# Reshaping a minibinder against an InsH transposase domain protein

The starting design is a 64-residue minibinder that lays three helices against a largely hydrophobic, helical surface. Its target is a transposase InsH N-terminal domain-containing protein from Staphylococcaceae. Every structure and outcome here is computed, and none comes from a binding measurement.

Target: MLNKSSNNREQLEMISISQLVPDDHLLRKVEKVLDLNFVYDLVKDKYCLDNGRPSIDPVILVKILLIQKLFGIKSMRQTIKEIHTNVAYRWYLGYGFFDKVPHFVLLAKTTPADFMIISYLKKSSNTF

Starting design: MSKKEKLRRLLIQMFDDDYEDIYKDSGEPPDPDFEEFFEELGEEMFKQLPKNPEALDFFLDALS

Backbone model:
């Protein structure tokens, strides 16, 4: 006898993101053993955090890259897409359900592609 | 090679593939400033992870 499953997609629930992440999830294990606060010291000497330019929190950047590597996601663009709908990824980044995930363009501005654009502008001196 | 040295190499090289993908899309050579940053990131992570034997094992498992 086959029973059809119900469709509860529109049911509203009051939960925290933390309740949805199993205690044995890989990212909970990573959070317990890895303290990324040293990243602020690394960038303080090499990247001016107070130069007036908007920038991503470097710890968030590192965590996004960790997610991409640990879960075998093929590109940073796809990683951002996965974070939008993955509660464990949001949890690891410290995001709630409605916190904005960094736009891929902002991440690209802090990646080698951003350095390519900056290097071109510096050589040209006034391309806009 | 020991587990610790294998982990060190994996951590230092962890984001090299991500760089290659980004540079392949942009057509530019790798930027030494980001290479240096990720090498230092890997070295600092290596200072933390072997202090926890469980972390050593699961990072080796996840990255290899």
């Amino acid at each position: 006898m086959l029973n059809k499953s119900s469709n509860n997609r529109e049911q509203l629930e009051m939960i925290s993101i933390s309740q949805l992440v199993p205690d044995d999830h890989l990212l909970r294990k990573v959070e317990k053993v890895l303290d990324l606060n040293f990243v602020y010291d690394l960038v303080k000497d090499k990247y001016c955090l107070d130069n007036g330019r908007p920038s991503i929190d470097p710890v968030i950047l590192v965590k996004i890259l960790l997610i991409q590597k640990l879960f075998g996601i093929k590109s940073m663009r796809q990683t951002i897409k996965e974070i939008h709908t993955n509660v464990a990824y949001r949890w690891y980044l410290g995001y709630g359900f409605f916190d904005k995930v960094p736009h891929f363009v902002l991440l690209a501005k802090t990646t080698p592609a951003d350095f390519m654009i900056i290097s071109y502008l510096k050589k040209s001196s006034n391309t806009f | 090679m020991s587990k610790k040295e294998k982990l060190r190499r994996l951590l230092i090289q962890m984001f090299d593939d991500d760089y290659e993908d980004i540079y392949k899309d942009s057509g530019e050579p790798p930027d030494p400033d980001f290479e240096e940053f990720f090498e230092e990131l890997g070295e600092e992570m290596f200072k933390q992870l072997p202090k926890n034997p469980e972390a050593l094992d699961f990072f080796l498992d996840a990255l290899s």

The binder's first helix covers target L65, L66 and K69, its second lies along target F38, L42 and V62, and its third meets target L26, V30 and V33. Each step makes swaps in the working design, the best binder so far, and is judged against it.

## Step 1: D21E+F37V

Problem: Binder D21 grazes target K74, while F37 nestles among target V39, L42, V43 and V62. What happens with a longer acid and a smaller hydrophobe?

Solution: The variant is a far poorer predicted binder, with no reliable placement, and is dropped. Valine may be too short to fill the ring's space.

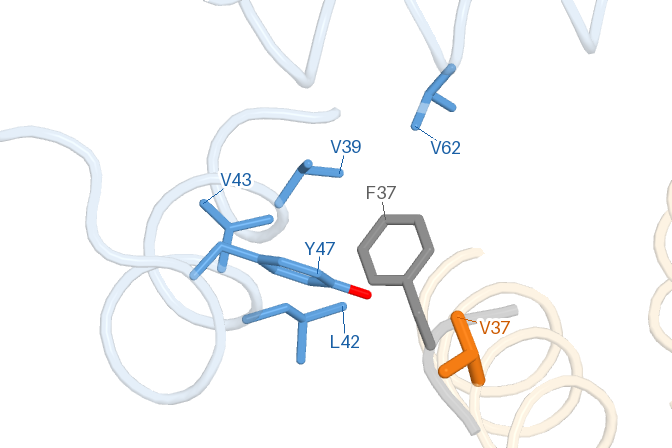
F37V on the earlier pose near target V39, L42, V43 and V62, with the old side chain gray, the new orange and target residues blue. The close-ups each come from a single predicted structure, whose polar contacts are dashed; some don't hold up in repeat predictions, and the text doesn't count them.

## Step 2: Y19L+F38I+L41R

Problem: Binder Y19 has no steady partner, binder F38 touches target L65, and L41 touches target F38 and V62. How do these swaps fare?

Solution: The calculation strongly disfavors them and finds no dependable pose. Arginine's charge in a greasy patch is a plausible cause.

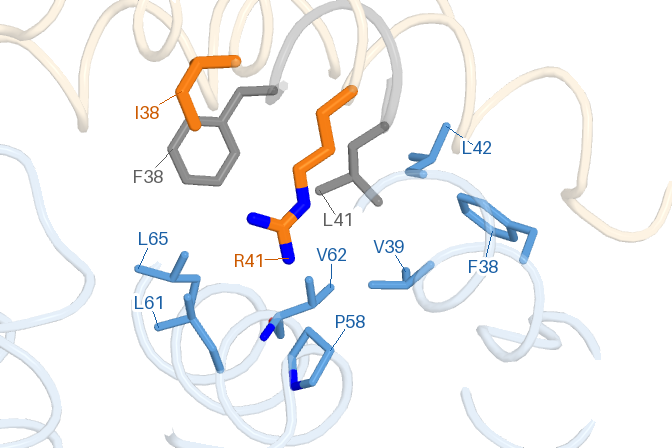
L41R+F38I on the earlier pose, near target F38, V62 and L65.

## Step 3: D18G+I22V+P53E

Problem: In the first helix, D18 hydrogen-bonds to target Q68 and I22 rests on target M76. P53, in the third, lacks a steady contact. What follows from changing them?

Solution: The predicted effect is positive, and this becomes the working design. G18 skims target L65 and Q68, V22 reaches target M76, F104 and A108, and E53 stays free. Binder Y19 now meets target L61, L65 and the L107 backbone. Smaller side chains may let the helix settle closer.

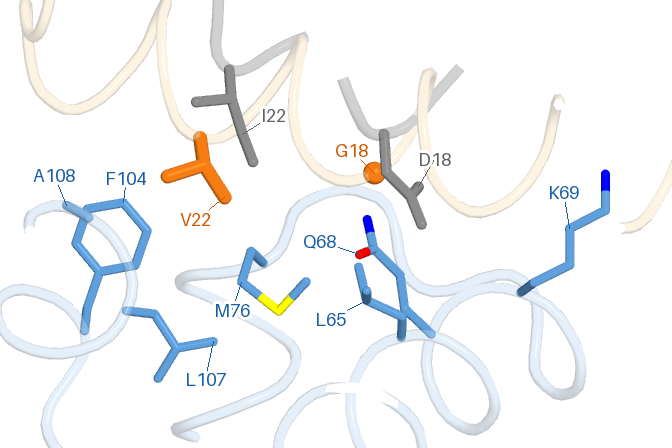
I22V+D18G beside target Q68, M76, F104 and A108.

## Step 4: G18I+M45Q

Problem: G18 lies near target L65 and Q68, and second-helix M45 contacts target L34 and F38. Do isoleucine and glutamine suit these sites?

Solution: The predicted effect is strongly negative, leaving no trustworthy pose. Crowding at 18 or polarity at 45 could be responsible.

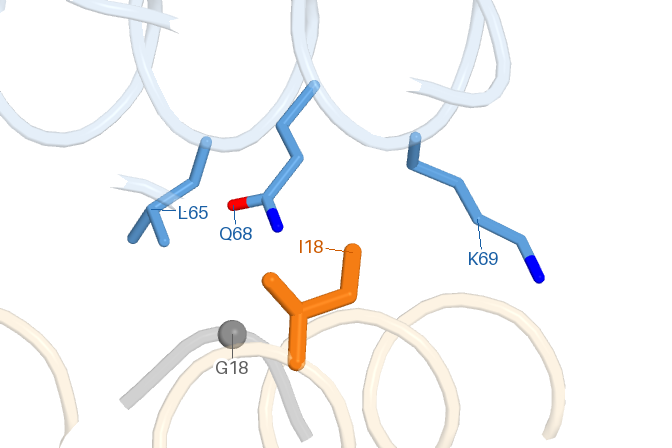
G18I on the earlier pose, near target L65, Q68 and K69.

## Step 5: F15I+D25G+F38W

Problem: Binder F15 and F38 share target L65, with F15 also on V62. Loop residue D25 pairs with target R77 and touches F104. What do the replacements bring?

Solution: They give a poorer predicted binder. W38 adds target L61, but I15 only brushes L65 and G25 has no steady partner. Losing the F15 ring and the salt bridge may outweigh the gain.

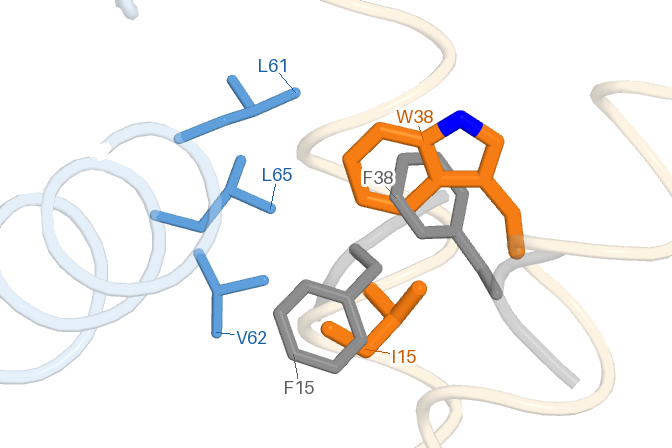
F38W+F15I beside target L61, V62 and L65.

## Step 6: D21A+E28Q

Problem: D21 touches target S75 and hydrogen-bonds to the M76 backbone, while loop residue E28 rests on target A108. What if both charges go?

Solution: The pair is disfavored by the calculation. A21 loses its contacts, and Q28 just grazes target A108 and K109. The missing hydrogen bond probably contributes.

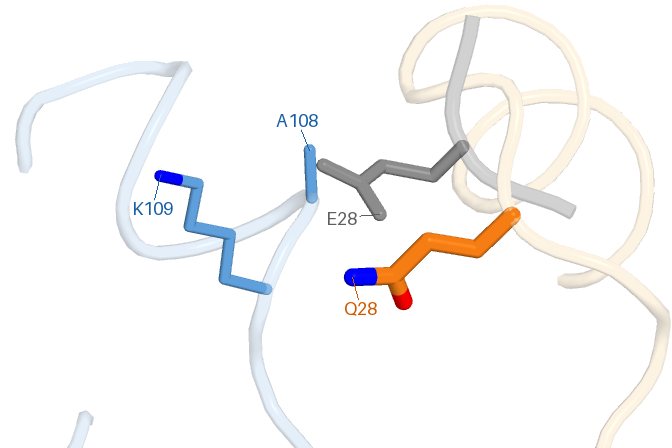
E28Q beside target A108 and K109.

## Step 7: F34I+E40S+F58L

Problem: F34 contacts target L61 and T110 through P112, E40 target L42, and F58 target L26, K29 and V30. How do smaller residues compare?

Solution: The predicted effect is about neutral, so the working design stands. I34 keeps target T111 and P112, and S40 and L58 keep their partners, which apparently suffices.

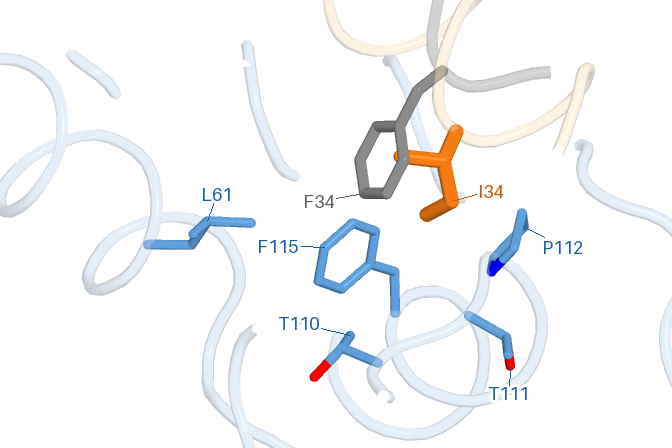
F34I near target L61, T110, T111 and P112.

## Step 8: D21E+F37L

Problem: D21 holds target S75 and the M76 backbone, and F37 now lies on target L42, V43 and F115. What does glutamate do alongside leucine?

Solution: This is a better predicted binder and the new working design. The pose shifts, and binder Y19 loses its contacts. E21 keeps the hydrogen bond and adds packing against target M76, while L37 meets target L42, V43 and K46. Step 1 also carries D21E, suggesting that leucine's reach fits better than valine's, although the backgrounds differ.

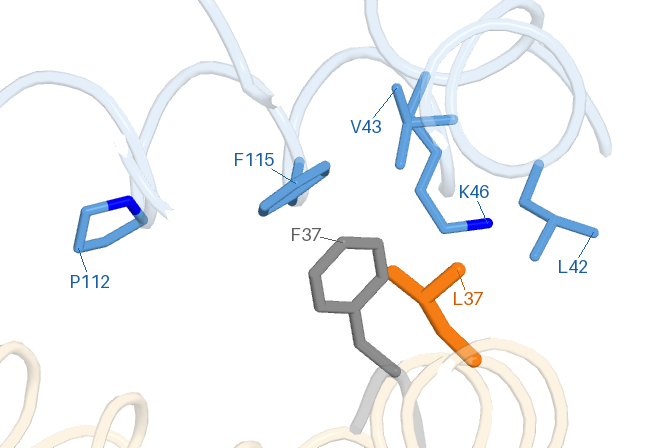
F37L beside target L42, V43, K46 and F115.

## Step 9: F34L+L37K+L49I

Problem: F34 touches target F115, L37 target L42, V43 and K46, and loop residue L49 target L34. How does this set fare?

Solution: The predicted effect is negative. Binder L34 and I49 retain their partners, but K37 leaves its patch and sits near target K122. Lost packing and charge repulsion are likely costs.

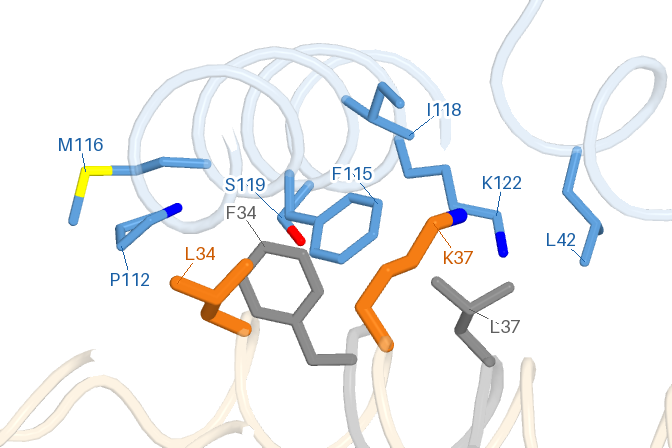
L37K+F34L near target L42, P112, F115 and K122.

## Step 10: L37Y+F59Y+A62V

Problem: L37 sits on target L42, V43 and K46, while third-helix F59 and A62 share target L70. What comes of enlarging them?

Solution: A much poorer predicted binder results. Y37 loses target K46 and Y59 has no steady contact, though V62 keeps L70. The new hydroxyls may suit these nonpolar sites badly.

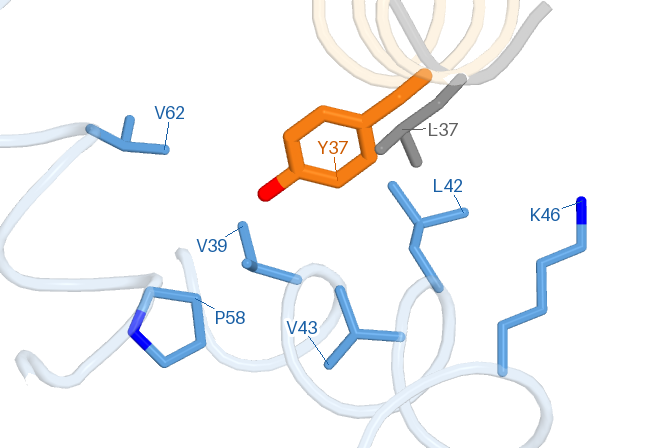
L37Y beside target L42, V43 and K46.

## Step 11: V22A+E44R+P50A

Problem: V22 contacts target M76 and A108, E44 target F38, and P50 target V33. What do two alanines and a charge reversal change?

Solution: Predicted binding stays about level, and the swaps are not kept. A22 and A50 give up packing, while R44 still lies on target F38. New third-helix contacts with target K29, V30 and V33 may compensate.

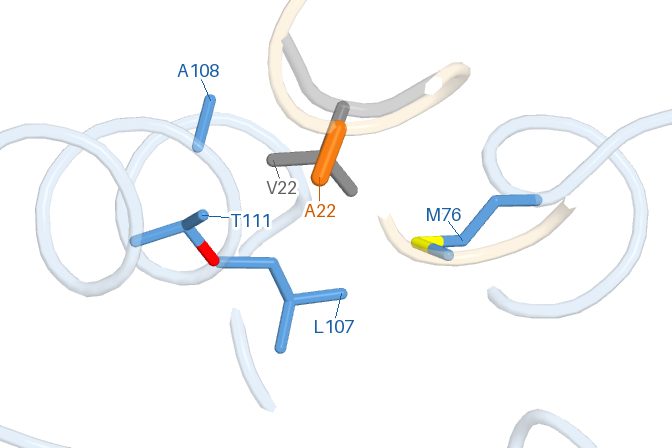
V22A near target M76 and A108.

## Step 12: E28R+D33E+E40W

Problem: E28 rests on target M116, D33 grazes target S119, and E40 touches target L42. What do bigger side chains do here?

Solution: They are heavily disfavored by the calculation. R28 and E33 make only glancing contact. W40 spreads over target F38, L42 and K122, but binder L37 loses its packing, perhaps displaced by the tryptophan.

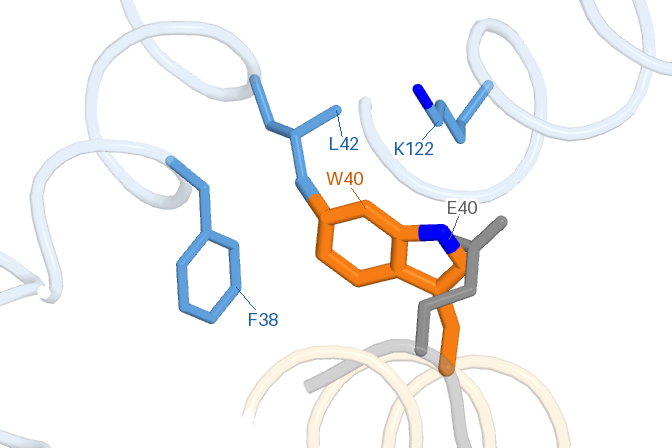
E40W beside target F38, L42 and K122.

## Step 13: F58L+A62G

Problem: F58 spans target L26 and L70, and A62 also touches L70. What happens when both shrink?

Solution: The predicted effect is large and negative. L58 trades target L70 for K29, and G62 merely skims K69 and L70. Since F58L is tolerated in step 7, suspicion falls on helix-loosening glycine, although the pose has since shifted.

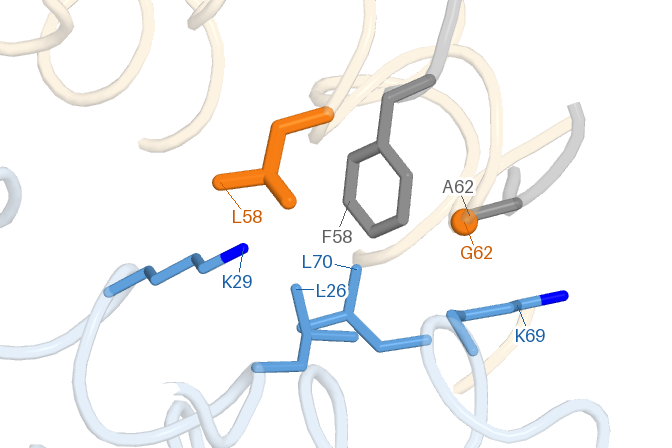
F58L+A62G near target L26, K29, K69 and L70.

## Step 14: M1S+Y23M+E44A

Problem: M1 has no steady partner, Y23 leans on target P112, and E44 on target F38. Do their identities matter?

Solution: The calculation is essentially indifferent, and the working design stays. S1 remains free, and M23 and A44 keep the same partners, suggesting permissive sites.

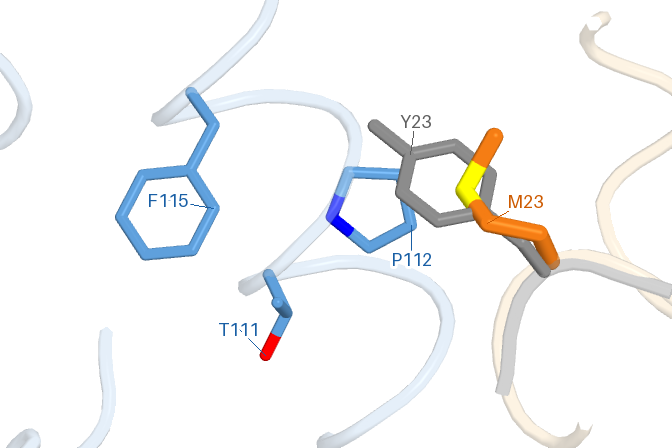
Y23M beside target T111, P112 and F115.

## Step 15: V22W+Y23W+A62Y

Problem: V22 touches target M76 and A108, Y23 target P112, and A62 target L70. How do large aromatics fare?

Solution: The variant is a comparable predicted binder and is not adopted. W22 moves to target L61, T111 and F115, W23 keeps P112, and Y62 finds target L26. Fresh packing seems to offset what is lost.

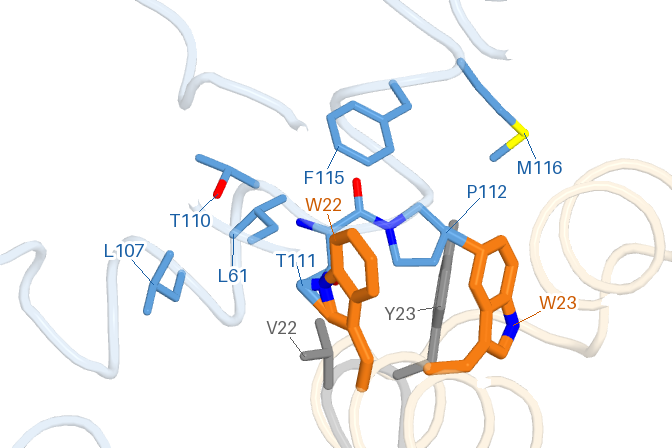
V22W+Y23W near target L61, T111, P112 and F115.

## Step 16: M14Q+E40D+E44Q

Problem: M14 lies against target L66 and K69, E40 against target L42, and E44 against target F38. What do these similarly sized replacements do?

Solution: The calculation sharply disfavors them, yielding no credible pose. Positions 40 and 44 accept other swaps, so the likeliest cause is polar glutamine replacing the hydrophobic M14.

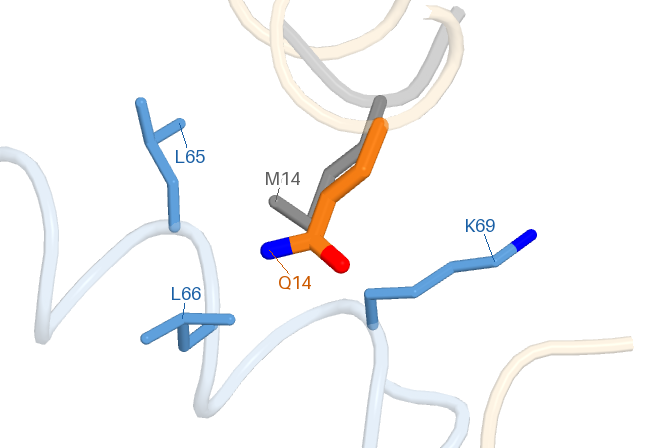
M14Q near target L65, L66 and K69.

## The final design

The best design comes from step 8 and carries D18G+D21E+I22V+F37L+P53E. It is a far better predicted binder than the start, with a confidently modelled interface.

Final sequence: MSKKEKLRRLLIQMFDDGYEEVYKDSGEPPDPDFEELFEELGEEMFKQLPKNEEALDFFLDALS

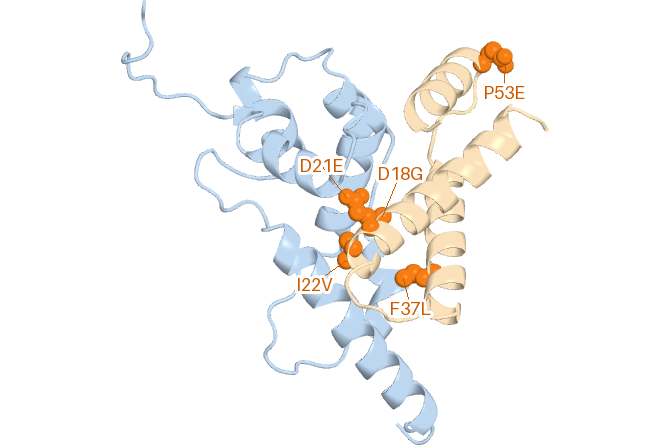
The final complex, with the target pale blue, the binder pale orange and side chains that differ from the start as orange spheres.

## What this target wants

Because the swaps come in groups, lessons about single positions are inferences. The predictions favor a hydrophobic face: binder M14 and F15 on target V62, L65 and L66, binder L37, L41 and M45 along target L34, F38 and L42, and binder F58, F59 and A62 around target L70. Leucine appears the best fit tried at 37.

Around that face, they favor tiny glycine at binder position 18 and an acid at 21 that hydrogen-bonds to the target's M76 backbone. Binder D17 retains its salt bridge with target K69, and binder positions 22, 23 and 44 accept varied side chains.

Designs fare worse in the calculation when they carry positive charge at 37 or 41, glutamine at 14 or 45, valine at 37, tyrosine at 37 or 59, added bulk at 18 or 40, or glycine at 62.